# Tuning a nanobody against a four-helix bundle copper-binding protein

The target is a four-helix bundle copper-binding protein from Algoriphagus, possibly one domain of a longer chain: MNTVNKITSSLIESCELCIDACVRCIDSCKGKPGMADCIKYCERCVDSCKDCIAANESSSLDRAVAMQHCVDACYNCAKECEKHEHDACIKCAEACRACIAECEMMLA

The starting nanobody (VHH) is: EVQLVESGGGVVQPGGSLRLSCVASRINPRLKLMAWYRQTPGNQRDWLATINRGGRTDYADSVKGRFTVSRDNAKNTVYLQMNSLRPEDTALYYCRDYVKNYWGQGTLVTVSS

In silico complex, binder last:
Amino acid sequence: MNTVNKITSSLIESCELCIDACVRCIDSCKGKPGMADCIKYCERCVDSCKDCIAANESSSLDRAVAMQHCVDACYNCAKECEKHEHDACIKCAEACRACIAECEMMLA
Amino acid sequence: EVQLVESGGGVVQPGGSLRLSCVASRINPRLKLMAWYRQTPGNQRDWLATINRGGRTDYADSVKGRFTVSRDNAKNTVYLQMNSLRPEDTALYYCRDYVKNYWGQGTLVTVSS
């Protein structure tokens, strides 16, 4: 695997881990009072990570925009999830911040 | 239209084993990020395990060490190997495609003596 493919694969894997953590966070938060913002931001984060994966698999023209949207969505999600001591929220925030780091590295 | 089909459920004694399969239709050429869930009546679906396209896995504490998720990309299939089954594992088991947000219809596992 050449260096470009390795970097792209790492980003895609990080987005996948972020989706997994956010989906599990949404599932844990449904029906609980005070968690509506957490659900909203996790949903937006999932959508942005899906777009980021798709852009990196198929076309470089949309990659930078998709990665920037993913950074913004993951940041908002992490910031909201960090307000809560729920294990799913803690793991979601950690995954979101790792995803931010991968996207920012590629955007630099 | 893409569908996920679970199979391999059945009745087994405590301590027994079952292997579940989740097959995607031919229209969905590739499984990407997949998870297994289970549901008992009156409760929401509980996450059990996740597997990504590269084969990396994660498990709920309640099943870690007993359940193993794996994939066969050539067959477009994800498996759940369930060992050391207990009565509390009795449930309807679902696979989920996180990217397409599809669920299968489920396969019933009953663990009873």

Residues are numbered sequentially along each chain, without an antibody numbering scheme. The structures are computed, as is every verdict on whether a substitution strengthens, weakens or maintains binding; nothing is measured.

The site is helical and mostly acidic. One stretch of the target presents Glu13, Glu16, Asp20 and Asp27, interspersed with Ser9, Arg24 and the hydrophobic Ile12, Leu17, Ile19 and Val23. Another contributes Lys50, Ile53 and Glu57. The nanobody meets this surface with all three CDRs and part of its framework. Each variant is built on, and compared with, the best design so far, called the template.

## 1. Arg56His

Arg56His is predicted to be neutral. In CDR2, the arginine forms a salt bridge with target Glu13 and rests against target Leu17. Histidine keeps the leucine contact but gives up the salt bridge, which suggests that this ion pair contributes little. That is common at protein surfaces, where water competes for both charges. The starting design remains the template.

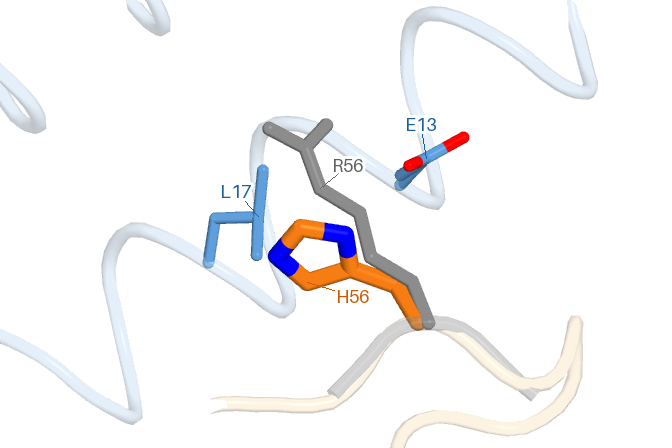
Arg56His, with the old side chain in gray, the new one in orange, and target Glu13 and Leu17 in blue. Each close-up shows one of several predicted models, with close polar atoms joined by dashes; the text follows the consensus of the predictions, so the two can differ.

## 2. Asn101Ile

Asn101Ile gives a predicted loss. This CDR3 asparagine only grazes target Lys50, yet with isoleucine the nanobody cannot be placed reliably on the target. So faint a contact does not explain the result, although a branched hydrophobic residue might disturb the loop itself. Asn101 stays.

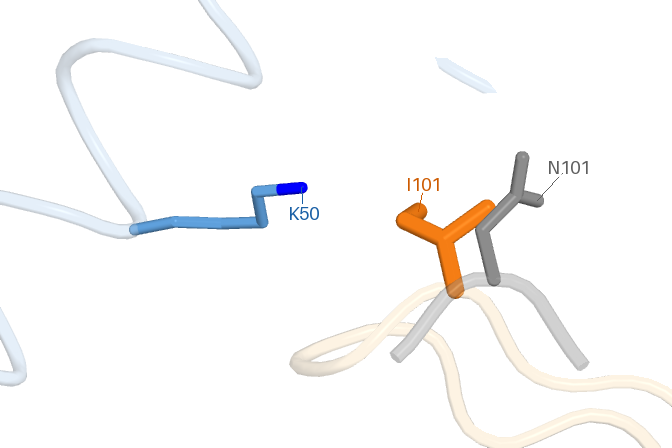
Asn101Ile, shown with target Lys50.

## 3. Arg96Asp

With Arg96Asp, predicted affinity decreases. The CDR3 arginine pairs with target Asp27, while the variant has no dependable binding geometry. Reversing the charge probably turns an attraction into a repulsion, an awkward change against a surface already rich in carboxylates. The template keeps its arginine.

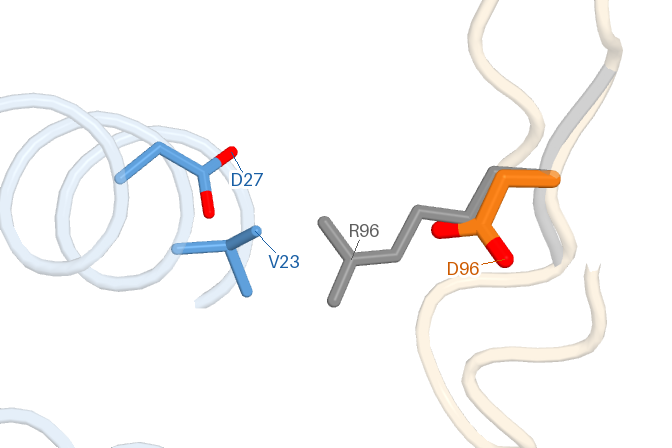
Arg96Asp laid onto the template's pose, with target Val23 and Asp27.

## 4. Tyr98Lys

Tyr98Lys comes out behind in the prediction. This CDR3 tyrosine lies against target Ile19, Asp20 and Val23, hydrogen-bonds to Asp20, and has a backbone hydrogen bond with target Lys50. The lysine variant's placement is uncertain. Although lysine could in principle pair with the aspartate, its flexible chain is probably a poor replacement for a broad ring over hydrophobic residues. The substitution is dropped.

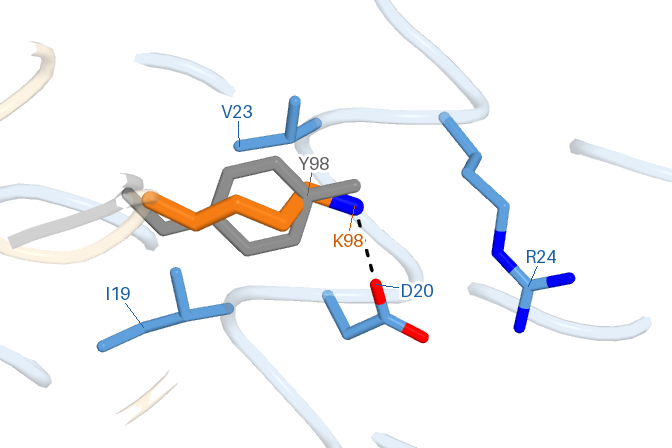
Tyr98Lys among target Ile19, Asp20, Val23 and Arg24.

## 5. Tyr98Trp

Tyr98Trp is predicted to be deleterious. Tryptophan preserves aromatic character, but no convincing complex emerges to show its contacts. The indole is larger and lacks the hydroxyl, so the space beside target Ile19, Asp20 and Val23 may call for tyrosine's particular shape and hydrogen-bonding geometry. Tyr98 is retained.

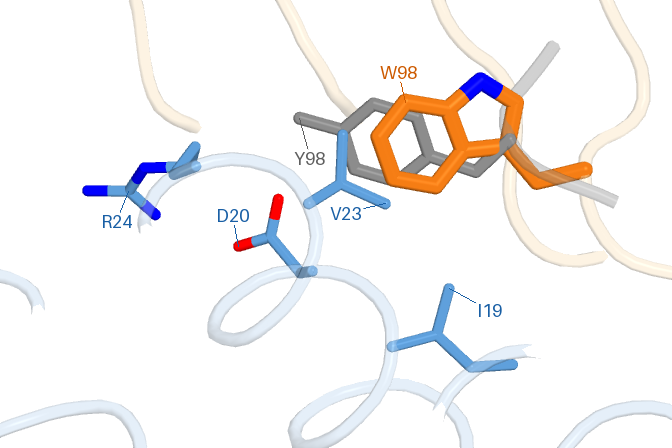
Tyr98Trp, with target Ile19, Asp20, Val23 and Arg24 drawn.

## 6. Gly54Tyr

Gly54Tyr brings a large predicted gain. The CDR2 glycine has no persistent contact with the target, whereas tyrosine sits against target Ser9 and Glu13. Its neighbors engage further too: binder Asn52 gains a hydrogen bond to target Glu13, and binder Arg53 adds packing against target Ile12 and a backbone hydrogen bond with target Glu16.

The benefit need not come from the ring itself. Glycine allows unusual backbone freedom, and replacing it may settle the whole loop against the helix. This variant becomes the template.

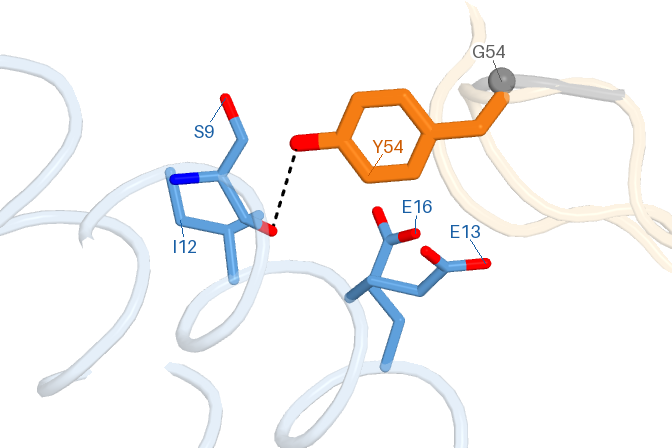
Gly54Tyr beside target Ser9, Ile12, Glu13 and Glu16.

## 7. Asn52Thr

The predicted effect of Asn52Thr is positive. Both residues hydrogen-bond to target Glu13 from CDR2, but threonine also packs against that glutamate and target Leu17. With a hydroxyl and a methyl group on one short side chain, it plausibly suits a spot where acidic and hydrophobic residues adjoin. The gain comes even though binder Arg56 loses its salt bridge to target Glu13. Thr52 is carried forward with Tyr54.

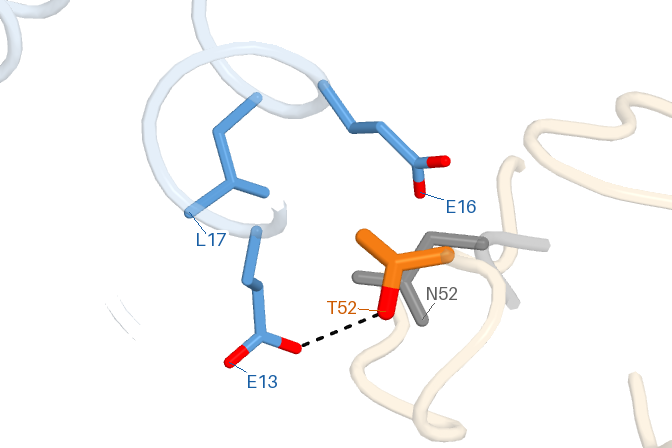
Asn52Thr, shown with target Glu13, Glu16 and Leu17.

## 8. Asp58Asn

Asp58Asn leaves predicted affinity about where it was. The CDR2 aspartate has mixed surroundings, forming a salt bridge with target Arg24 while sitting near the like charge of target Asp20. Asparagine exchanges both for a hydrogen bond to Asp20.

Elsewhere, binder Tyr98 gains a hydrogen bond to target Arg24 but stops packing against target Asp20, and binder Val99 loses its backbone hydrogen bond with target Lys50. These changes may roughly cancel. The template is unchanged.

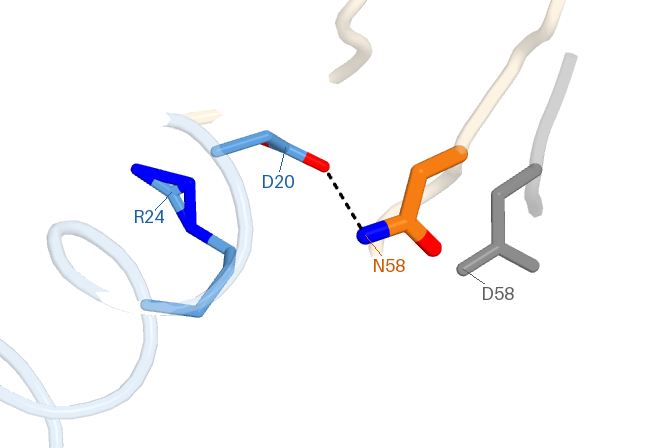
Asp58Asn near target Asp20 and Arg24.

## 9. Arg53Tyr

Arg53Tyr produces a large predicted loss. This CDR2 arginine forms salt bridges with target Glu16 and Glu57, lies against target Ile12 and Glu16, and has a backbone hydrogen bond with Glu16. Tyrosine preserves only the backbone bond.

Binder Leu33 picks up a backbone hydrogen bond with target Glu16, and binder Thr52 now packs against it, but these do not compensate. Arginine's reach and positive charge seem well matched to the two glutamates, and it stays.

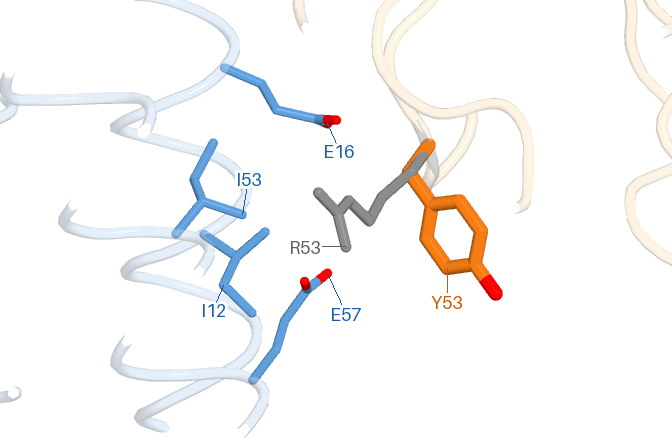
Binder Arg53Tyr with the target's Ile12, Glu16, Ile53 and Glu57.

## 10. Leu33Lys

Predicted affinity decreases sharply with Leu33Lys. The CDR1 leucine nestles against target Glu16, Ile19 and Asp20, and the variant finds no well-defined position on the target. Two nearby acids might seem to invite a lysine. However, leucine probably covers their carbon portions along with the isoleucine, and a charge there could lose its surrounding water without reaching a partner. The template keeps Leu33.

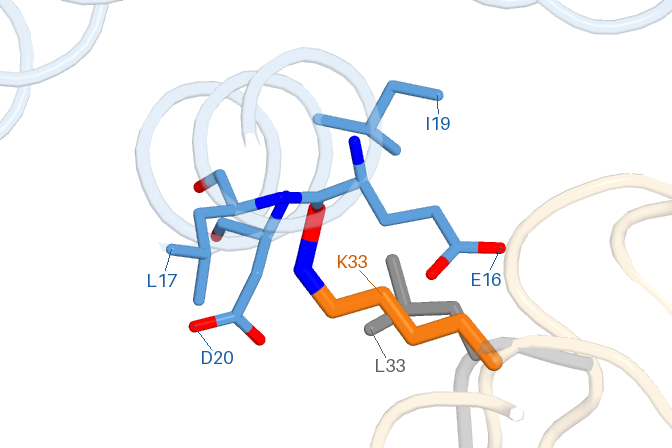
Leu33Lys alongside target Glu16, Leu17, Ile19 and Asp20.

## 11. Arg56Asn

Arg56Asn comes out level in the prediction. In the current template, the arginine leans on target Glu13 and Leu17 without a salt bridge, and the shorter asparagine only brushes them. Even the packing at this CDR2 position therefore appears dispensable. With no predicted advantage, asparagine is not adopted.

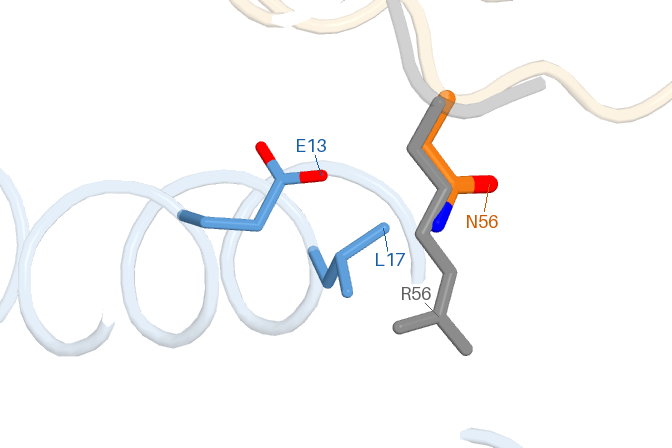
Arg56Asn, shown with target Glu13 and Leu17.

## 12. Asp58Met

The predicted effect of Asp58Met is neutral. Methionine gives up the salt bridge to target Arg24, removes the like-charge approach to target Asp20, and packs against target Leu17 and Asp20 instead. Acidic, neutral polar and hydrophobic residues all fare similarly here, perhaps because each offers a different modest benefit. Asp58 remains.

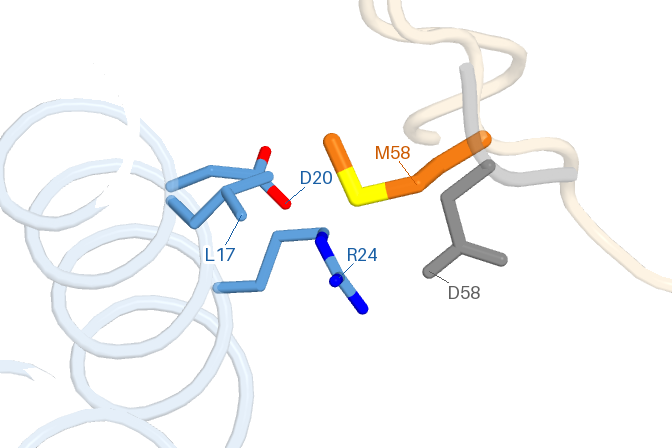
Asp58Met near target Leu17, Asp20 and Arg24.

## 13. Leu33Arg

Leu33Arg is predicted to be strongly deleterious. Leucine's fit against target Glu16, Ile19 and Asp20 gives way to a complex too uncertain to interpret. Arginine offers more hydrogen bonds than lysine but fares similarly, supporting the inference that this spot suits a compact hydrophobic residue better than a long cation. The variant is set aside.

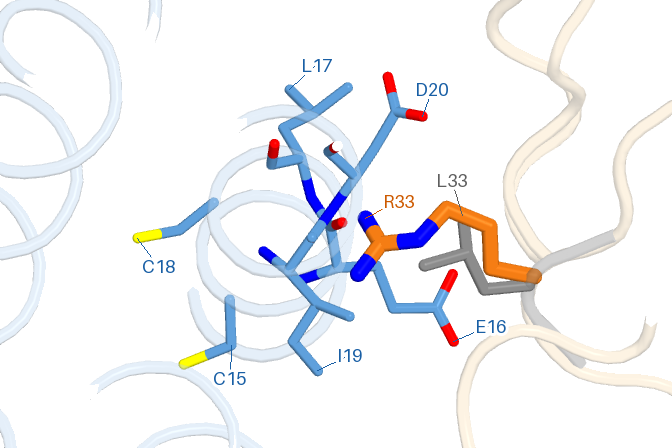
Leu33Arg superimposed on the template's pose, with target residues including Glu16, Leu17, Ile19 and Asp20.

## 14. Tyr98Trp

Tyr98Trp, now on the template carrying Asn52Thr + Gly54Tyr, comes out far behind in the prediction. Tyrosine contacts target Ile19, Asp20 and Val23 and hydrogen-bonds to Asp20, while tryptophan keeps only the Ile19 contact. The bigger ring thus engages less of the site, probably because it cannot sit the same way. The changes in CDR2 do not make up for this, and Tyr98 stays.

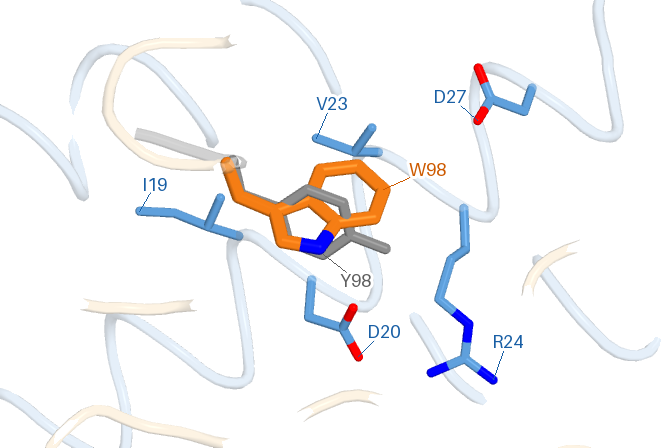
Tyr98Trp with target Ile19, Asp20, Val23, Arg24 and Asp27.

## 15. Val99Ile

Predicted affinity increases with Val99Ile. Both residues make the same backbone hydrogen bond from CDR3 to target Lys50, so the contacts do not explain the gain. Isoleucine keeps valine's branching and adds a carbon, which might improve local packing or loop shape. Ile99 joins the template.

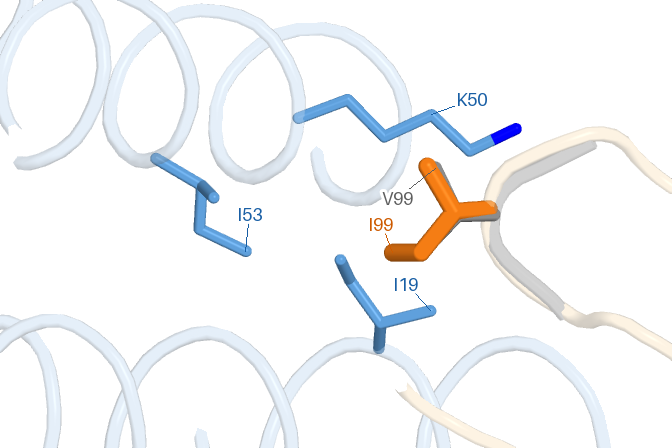
Val99Ile beside the target's Ile19, Lys50 and Ile53.

## 16. Thr52Ala

For Thr52Ala, the predicted effect is negative. Alanine loses the hydrogen bond to target Glu13 and the packing against target Glu13 and Leu17, leaving only a glancing contact with target Glu16. Binder Tyr54 also loses a hydrogen bond to target Ser9, and both it and binder Arg56 stop packing against Glu13.

Binder Arg56 regains its salt bridge with target Glu13, and framework Tyr37 picks up a hydrogen bond to target Asp27, without offsetting the loss. Threonine appears to help position its CDR2 neighbors as well as making its own contacts, and it is kept.

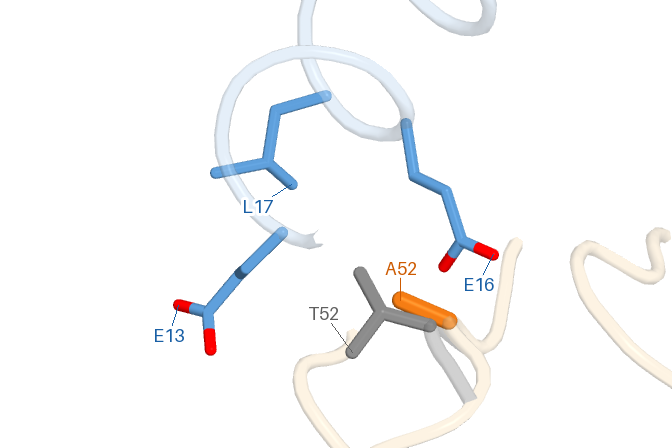
Thr52Ala, with target Glu13, Glu16 and Leu17 drawn.

## 17. Tyr54Ala

Tyr54Ala is predicted to be neutral. In the template, tyrosine hydrogen-bonds to target Ser9 and covers target Ser9, Ile12 and Glu13, whereas alanine scarcely reaches Glu13.

Since those contacts can go at little predicted cost, the large gain from Gly54Tyr may owe more to removing glycine than to adding a ring. Alanine would also restrict the backbone. This remains an inference, because alanine and glycine are not compared on the same template. Tyr54 stays.

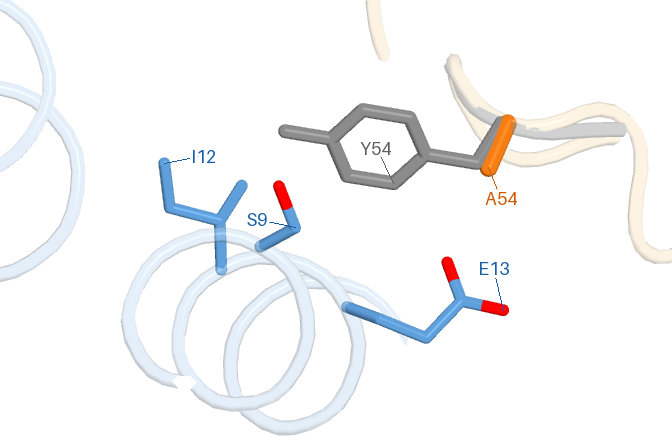
Tyr54Ala beside target Ser9, Ile12 and Glu13.

## 18. Arg56Phe

Arg56Phe yields no clear predicted gain or loss. Phenylalanine keeps the contact with target Leu17 but not the one with target Glu13, and binder Tyr98 loses its hydrogen bond to target Asp20. Position 56 again looks permissive, and that hydrogen bond alone is unlikely to explain the preference for tyrosine at 98. The template is unchanged.

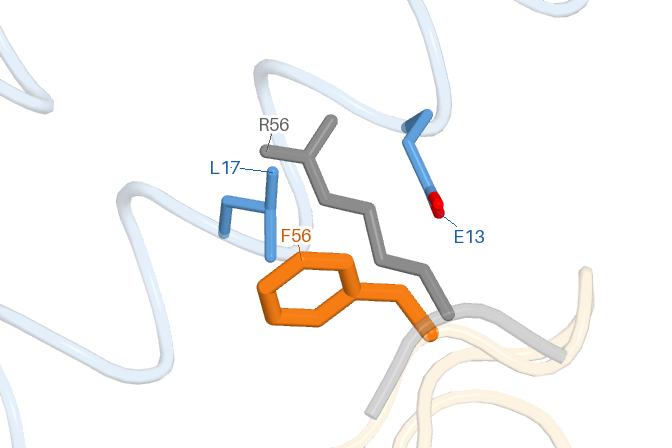
Arg56Phe, shown with target Glu13 and Leu17.

## The final design

The best design overall carries Asn52Thr + Gly54Tyr + Val99Ile. It comes out far ahead of the starting nanobody in the prediction, and its interface is modelled with confidence.

Its sequence is: EVQLVESGGGVVQPGGSLRLSCVASRINPRLKLMAWYRQTPGNQRDWLATITRYGRTDYADSVKGRFTVSRDNAKNTVYLQMNSLRPEDTALYYCRDYIKNYWGQGTLVTVSS

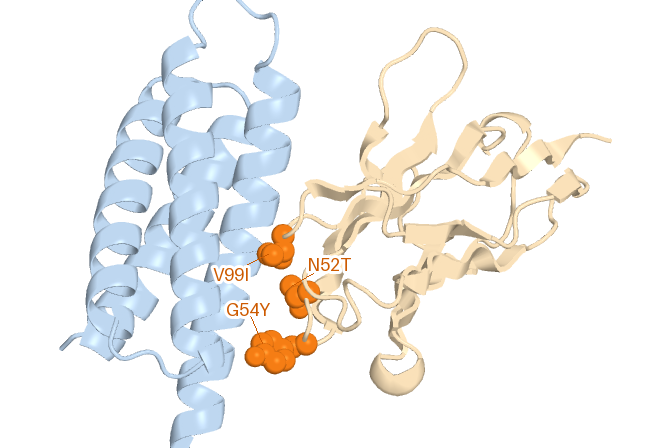
The whole final complex, with the target in pale blue, the binder in pale orange, and the side chains of Asn52Thr + Gly54Tyr + Val99Ile as orange spheres.

## What this target wants from a binder

The predictions favor an anchor in each CDR. Binder position 33 suits a compact hydrophobic residue, here leucine, against target Glu16, Ile19 and Asp20. Binder position 53 suits arginine, which links target Glu16 and Glu57. Binder position 98 suits tyrosine, lying over target Asp20 and Val23.

Around these anchors, the predictions favor threonine at binder position 52 for combined hydrogen bonding and packing, tyrosine or apparently just alanine in place of glycine at 54, and isoleucine over valine at 99. Positions 56 and 58 tolerate every replacement tried. Binder Lys32, Trp47 and Thr50 contact target Glu57, Arg24 and Asp20 respectively, but their importance is untested.

The binder changes to avoid, on these predictions, are long cations at 33, tyrosine at 53, alanine at 52, lysine or tryptophan at 98, aspartate at 96 and isoleucine at 101. Although the site is acidic, positive charge is no general remedy: it is favored where it reaches carboxylates, as Arg53 does, and disfavored where it displaces the close packing of Leu33 or Tyr98.